# Design review: a nanobody against a MarR family regulator

The surface this nanobody covers belongs to a MarR family transcriptional regulator from Actinomycetes. It centres on a largely nonpolar patch, where a loop and a short helical stretch lie beside the end of another helix, with acidic and basic side chains around the rim. Nothing here is measured: both structures and outcomes come from computational prediction.

Target sequence: MTRPARPARSRRAASEGGGEDSDAFDAVIHAPQRLRICAMLDAVTHIEFSLVQERLGVSASVLSKHVSVLMDAGYVEQRKAVRDTRQRVWLELTAEGRAAYRGHVAALRKIVDQSPE

Starting nanobody: EVQLVESGGGVVQPGGSLRLSCAASGFTVRNAILYWYRQAAGIERELIASILVSGRTNYVDSVKGRFTISRDNSENTMYLQMNSLRAEDTGLYYCAAKVYDLWDSGGSGPYDYWGQGTLVTVSS

In silico complex, binder last:
Amino acid sequence: MTRPARPARSRRAASEGGGEDSDAFDAVIHAPQRLRICAMLDAVTHIEFSLVQERLGVSASVLSKHVSVLMDAGYVEQRKAVRDTRQRVWLELTAEGRAAYRGHVAALRKIVDQSPE
Amino acid sequence: EVQLVESGGGVVQPGGSLRLSCAASGFTVRNAILYWYRQAAGIERELIASILVSGRTNYVDSVKGRFTISRDNSENTMYLQMNSLRAEDTGLYYCAAKVYDLWDSGGSGPYDYWGQGTLVTVSS
């Protein structure tokens, strides 16, 4: 508390986001692996970390780094649960993350379909 | 070159209000995590408010309900609205940002940047 965290820390101290653009290019999402992660998470309610890792073909440490960035941005949540006597880690988009991902895709479509009309 | 420039500090009486601005250049505030810190004399710098890339905001308990962090993406500027100011709010206020590099494909970012601070004095 008394030591300021590196300016990346804080979830859930308080309150709500303000009114922001919905169809905005998003630099956090626009990294190759994070875009793929968001795309997978948008397709489902939640998905196990190990399955995302398998589908991306990356190490657990690489996936964990990208998940941490998305969590720090307020876009992804991670939950741990014990199922079948094993600890499983589940990932899901927050409402903000889903909106930001879909807005980012819309912004990309506008860029790639850009027309002077 | 990334720069953060605070303004809006000054002298105000208890119960008064003040709005701080943090003008950013060299990056887009929409794509950063943005922070306000304050430092009173003899005390470590304290994080008091943040706004995540998502727009979600966070506050420490001592300012919750009195201070509001916001950003204006069209002006590329972050703000701190401070209401119901108290003597203990006196200090040097810094803006800070964690910036995600658009061309960084997951390698080297994010990067942290700091402003130079603006002084707020609450006294009768």

Numbering runs sequentially along each chain rather than by an antibody scheme, and residues are the binder's unless marked as the target's.

At the start, CDR1 lies against target Asp26 and Ala27, CDR2 covers target Ala73 to Tyr75, and CDR3 reaches from target Phe25 across to target Lys65. Each variant is built on the parent, meaning the best design so far, and compared with it.

## L102P/G106T/S108D

In CDR3, Leu102 rests on target Phe25 and Ala27, the Gly106 backbone hydrogen-bonds to target Lys65, and Ser108 has no regular partner. Honestly, this variant looks like an improvement in the prediction, and it becomes the parent.

In a shifted pose, Pro102 keeps the leucine's partners and adds target His30 and a backbone hydrogen bond with target Ala31. Thr106 only grazes the surface, while Asp108 forms a salt bridge with target Lys65. A stiffer loop and the new charge pair may both help.

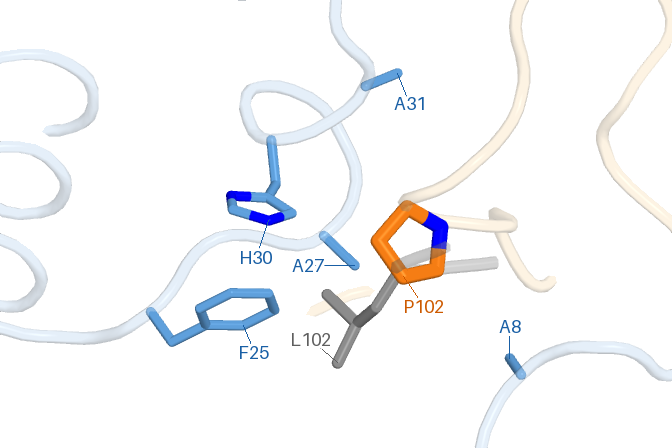
L102P, with the old binder laid onto the new pose, shows the old side chain in gray, the new in orange, and target Phe25, Ala27, His30 and Ala31 in blue. In every panel, a dashed line is a polar contact in that particular model; the discussion ignores those that don't recur across predictions.

## G26Q/R30L/G107T

In CDR1, Gly26 brushes target Arg6, and Arg30 forms a salt bridge with target Asp26 and a hydrogen bond to target Tyr75. The backbone of CDR3's Gly107 bonds to target His66. This variant is predicted to be a far worse binder than the parent.

No reliable pose emerges. Leucine can make neither of arginine's polar contacts, a plausible cause, though either glycine may matter too.

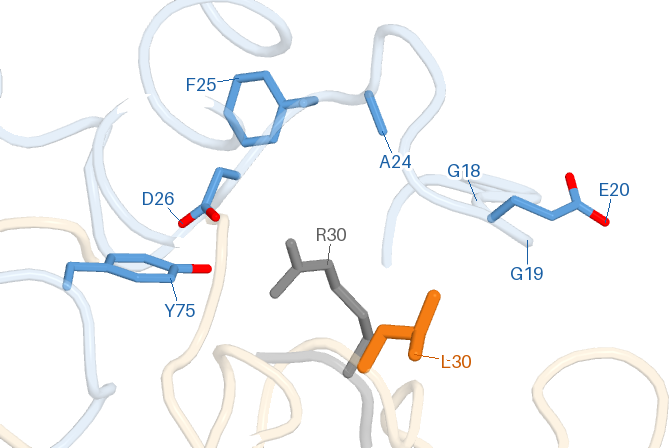
R30L is shown with target Glu20, Phe25, Asp26 and Tyr75.

## G107E/Y113F

Gly107 has its backbone bond to target His66, while Tyr113, at the end of CDR3, holds no lasting contact. On this prediction, G107E/Y113F would leave binding about the same, so the parent stays.

The pose moves, with Glu107 grazing target Lys65 and Phe113 grazing target Arg6. Arg56 gains a salt bridge to target Glu77, which perhaps offsets the loss of CDR3 bonds to target Ala31, Arg34 and His66.

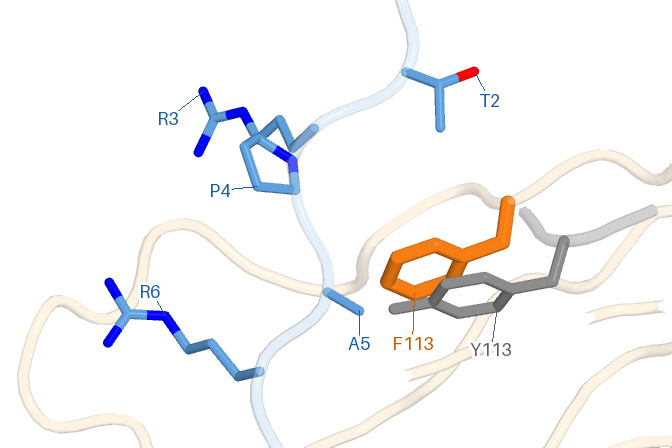
Y113F is shown with target residues Thr2 to Arg6.

## G26M/Y111F

Gly26 in CDR1 lightly touches target Arg6, and Tyr111 in CDR3 has no consistent partner. Here's the takeaway for G26M/Y111F: predicted binding deteriorates sharply.

The variant cannot be placed with confidence, and the parent's contacts do not explain why. CDR1 may need a backbone shape that glycine adopts most easily.

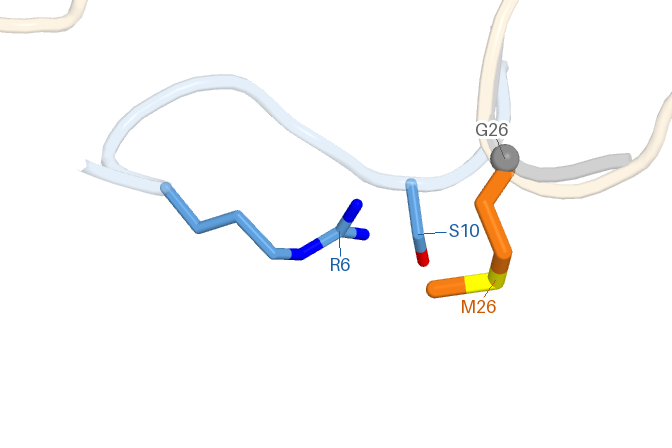
G26M is overlaid on the parent's pose near target Arg6 and Ser10.

## S105T/P110A

In CDR3, the Ser105 backbone bonds to target His66, and Pro110 makes no sustained contact. Against the parent, this variant wins on predicted affinity, and both edits carry forward.

Neither new residue engages the target steadily. As the pose shifts, Val53 gains a backbone bond with target Ala73 and Trp103 meets target His30, while CDR3 gives up Pro102's contacts with target Phe25 and Ala31 and a salt bridge to target Arg34. The benefit is probably indirect, through loop shape.

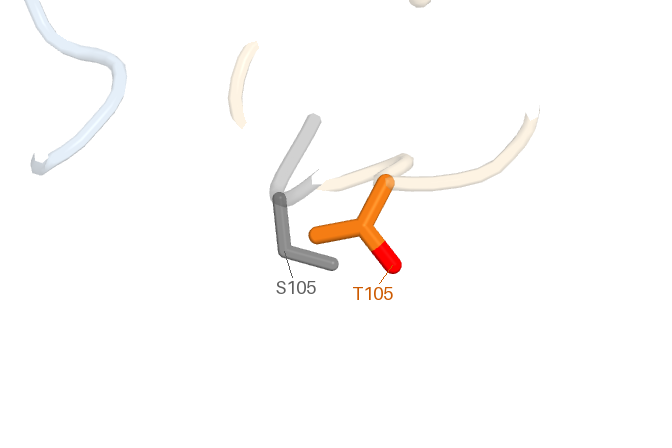
S105T is shown with the old binder laid onto the new pose and no target residue close enough to draw.

## V53F/T106I/Y113D

Val53 in CDR2 nestles among target Val28, Ala73 and Tyr75, whereas Thr106 and Tyr113 in CDR3 lack stable contacts. Flag on this variant: a large predicted affinity loss.

There is no dependable pose to inspect. Phenylalanine may be too bulky for the valine's site, although the CDR3 edits could contribute.

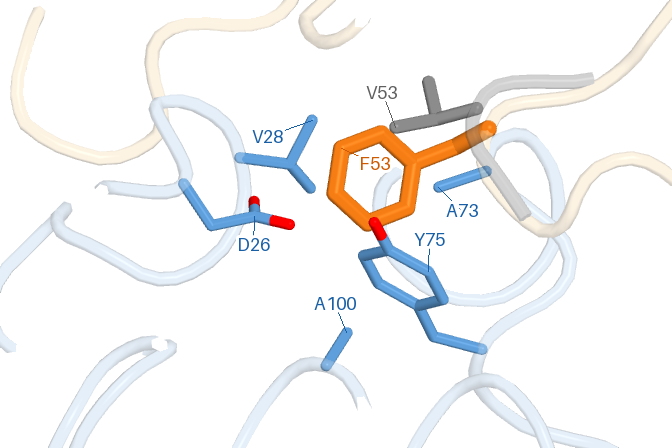
V53F is overlaid on the parent's pose among target Val28, Ala73 and Tyr75.

## V53W/D112Y

Val53 fills that same site and bonds to the backbone of target Ala73, while Asp112 in CDR3 has no regular partner. Honestly, the modelled variant looks like a long step backward.

Its placement is uncertain. Two aromatic replacements with different companion edits now suggest that room at position 53 is limited.

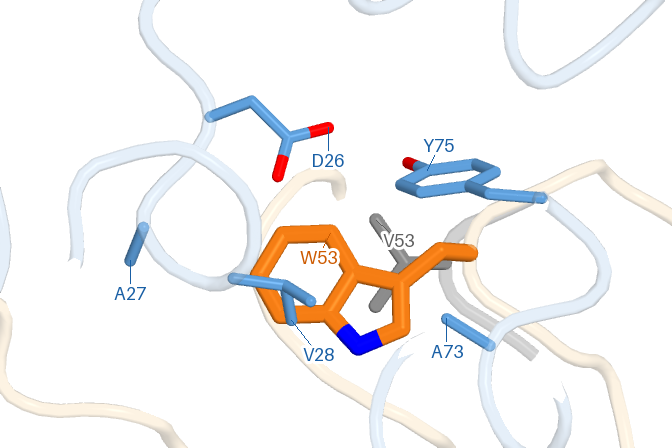
V53W is shown with target Val28, Ala73 and Tyr75.

## W103Y

Trp103 in CDR3 lies against target Phe25 and His30. The W103Y variant is predicted to be a better binder than the parent and replaces it.

Tyr103 keeps only the contact with target His30. The gain belongs to this edit alone, but the contacts do not account for it; the smaller ring may simply be easier to accommodate.

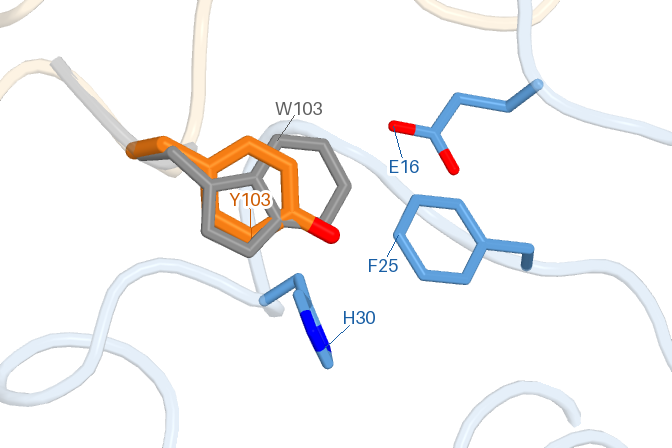
W103Y is shown with target Glu16, Phe25 and His30.

## V53F/P102L

Val53 seats CDR2 on target Val28, Ala73 and Tyr75, and Pro102 seats CDR3 on target Ala27 and His30. On this prediction, V53F/P102L would make binding much weaker.

Phe53 reaches the same three residues, but the pose shifts and both it and Ser54 lose their hydrogen bonds to target Ala73. Leu102 trades target His30 for target Phe25. The ring probably pries CDR2 off the target backbone, though losing proline may add to the cost.

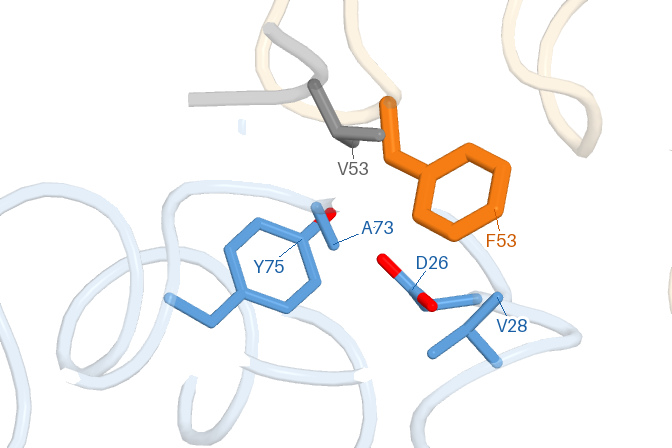
V53F is shown with target Asp26, Val28, Ala73 and Tyr75.

## G26W/R56H/Y103S

Gly26 in CDR1 now lacks a steady partner, Arg56 in CDR2 skims target Glu77 and Glu96, and Tyr103 in CDR3 rests on target His30. The takeaway here is that computed binding deteriorates greatly.

With all three loops edited and no trustworthy pose, the cause is unresolved. Every replacement of Gly26 so far accompanies a large loss, but never as a lone edit.

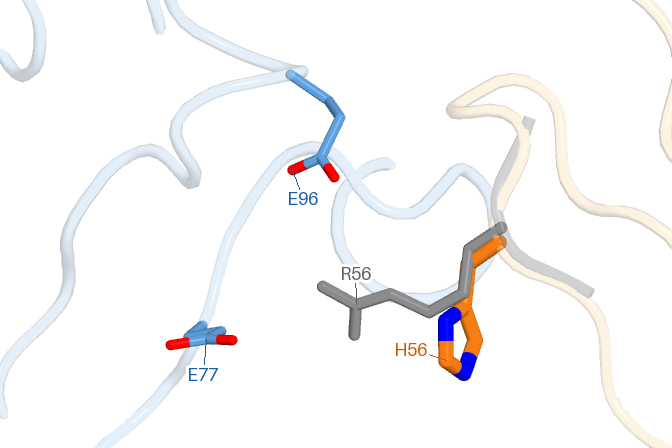
R56H is overlaid on the parent's pose beside target Glu77 and Glu96.

## L52I/Y100R

Leu52 in CDR2 touches target Ala73, and Tyr100 in CDR3 covers target Val28 and Val69. Against the parent, this variant loses on predicted affinity.

Ile52 keeps its partner, but Arg100 retains only target Val69, and the altered pose takes Pro102 and Tyr103 off target His30. A charged side chain likely suits two valines less well than an aromatic ring does.

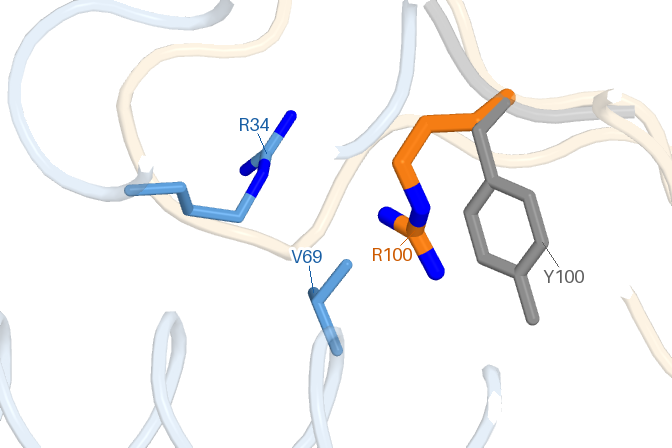
Y100R is shown near target Arg34 and Val69, with the old binder laid onto the new pose.

## D108Y/Y113E

In this parent's CDR3, Asp108 leans on target Val69 and Tyr113 has no lasting contact. Flag on D108Y/Y113E: a predicted affinity loss.

Tyr108 settles against target Lys65 and His66, and the pose again shifts Pro102 and Tyr103 away from target His30. That separation may be the cost, as may removing a negative charge near the lysine.

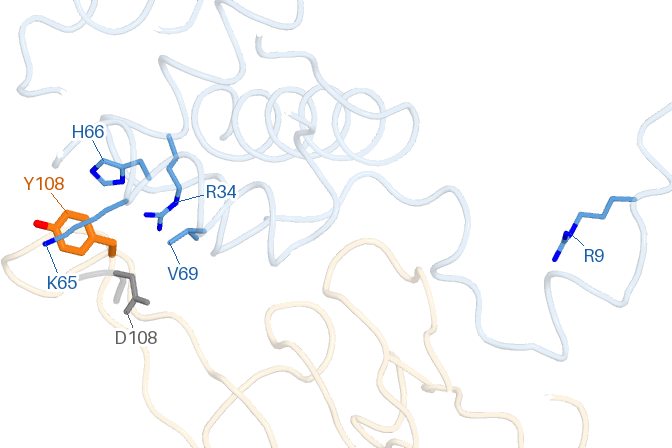
D108Y is shown with target Arg34, Lys65, His66 and Val69.

## N58K

Asn58 in CDR2 makes no sustained contact with the target. Honestly, N58K looks like a wash in the prediction, and it is not kept.

Although the pose moves, Lys58 finds no partner either, which probably explains the indifference.

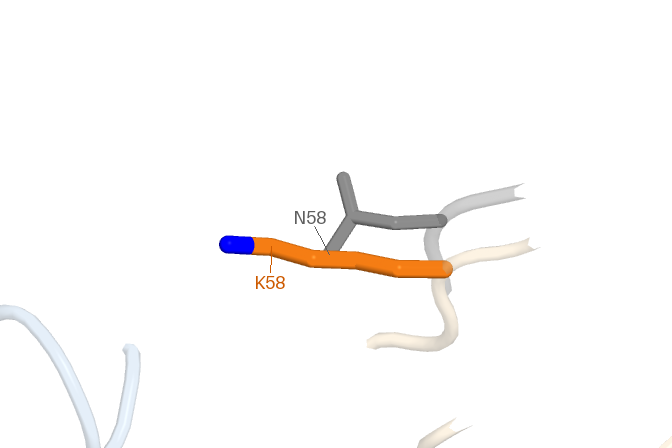
N58K is shown with no target residue close enough to draw.

## I33K/Y100E/D104N

Ile33 in CDR1 sits against target Asp72. In CDR3, Tyr100 covers target Val28 and Val69, and Asp104 currently has no firm contact. This variant is expected to bind the target far worse than the parent does.

No convincing pose results. Lysine could in principle pair with target Asp72, but glutamate against two valines is a likely liability, in keeping with the arginine variant at position 100.

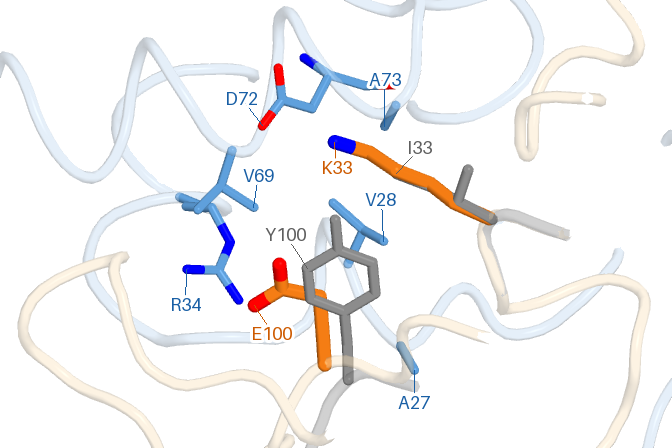
Y100E and I33K are overlaid on the parent's pose near target Val28, Val69 and Asp72.

## I33T/Y111R

Ile33 in CDR1 presses on target Asp72, while Tyr111 in CDR3 has no regular partner. On this prediction, I33T/Y111R would make binding stronger, and the variant becomes the parent.

Thr33 only brushes target Asp72, and Arg111 holds no steady contact. In the adjusted pose, Tyr103 leaves target His30, but Pro102 regains target Phe25 and Ala31, and the Asp101 backbone bonds to target Arg34. A more polar neighbour for the target's aspartate and a reseated CDR3 are both plausible reasons.

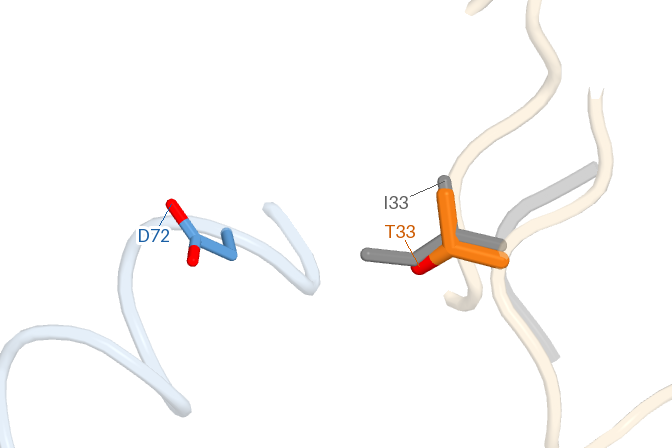
I33T is shown beside target Asp72.

## D101L/D104L/T106A

In CDR3, Asp101 holds target Arg34 through its backbone and Asp104 through a salt bridge, while Thr106 skims target Val62, Lys65 and His66. The takeaway for this variant is that predicted binding deteriorates steeply.

None of the new residues keeps a stable contact, and the shifted CDR3 also loses links to target His30, Ala31 and His66. Removing two acids beside an arginine probably unseats the loop.

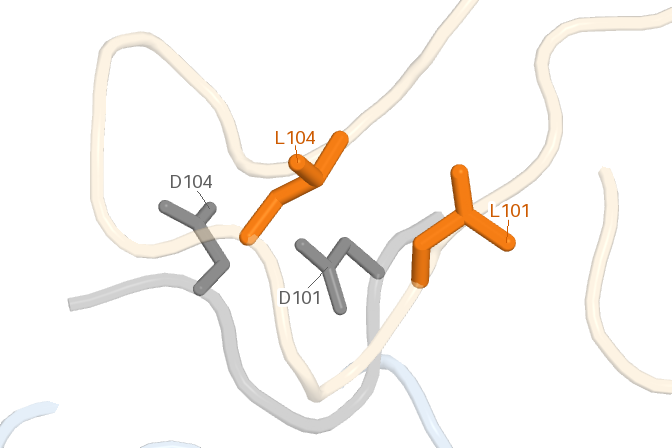
D104L and D101L are shown with the old binder laid onto the new pose and no target residue close enough to draw.

## T33I/P102A/D108S

Thr33 in CDR1 grazes target Asp72. In CDR3, Pro102 contacts target Phe25, Ala27, His30 and Ala31, and Asp108 pairs with target Lys65. Against the parent, this variant loses on computed affinity.

Ile33 presses on target Asp72 again, Ala102 keeps the backbone bond but loses target Phe25, and Ser108 cannot form the salt bridge. Each edit undoes part of an earlier gain, so all three may contribute.

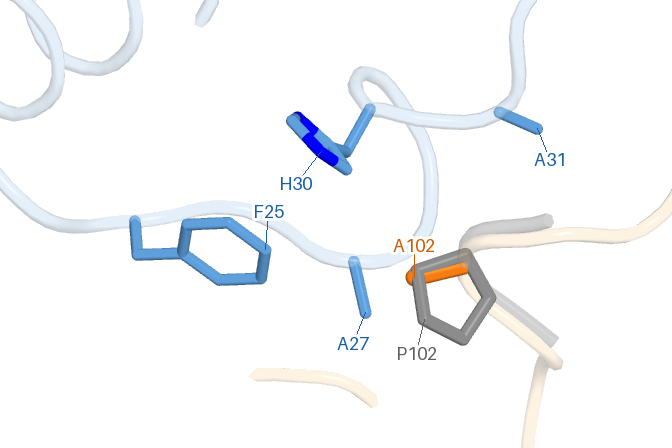
P102A is shown with target Phe25, Ala27, His30 and Ala31.

## I33T/L102P/W103Y/S105T/G106T/S108D/P110A/Y111R

The best design overall is the I33T/Y111R variant, which carries these eight edits. It is predicted to bind far better than the start, with a confidently modelled interface.

Final sequence: EVQLVESGGGVVQPGGSLRLSCAASGFTVRNATLYWYRQAAGIERELIASILVSGRTNYVDSVKGRFTISRDNSENTMYLQMNSLRAEDTGLYYCAAKVYDPYDTTGDGARDYWGQGTLVTVSS

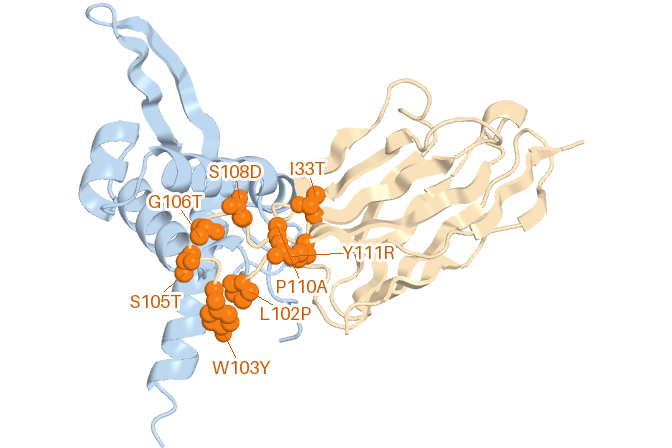
The whole final complex shows the target in pale blue, the binder in pale orange, and side chains that differ from the start as orange spheres.

## What this target wants from a binder

At the nonpolar centre, the predictions favor a compact side chain at position 53, which lets Ser54 bond to the backbone of target Ala73. They also favor an aromatic ring at 100 over target Val28 and Val69, proline at 102 against target Phe25, Ala27 and His30, and tyrosine over tryptophan at 103.

Around the rim they favor complementary charges. Arg30, Arg56 and framework Arg71 meet target Asp26, Glu96 and Glu20 respectively, while Asp104 and Asp108 meet target Arg34 and Lys65.

The predictions argue against aromatic bulk at 53, charge at 100, stripping the acids from CDR3, and replacing Arg30 or Gly26. Only the preference at 103 rests on an isolated edit; the others are inferred from combined edits and modelled contacts.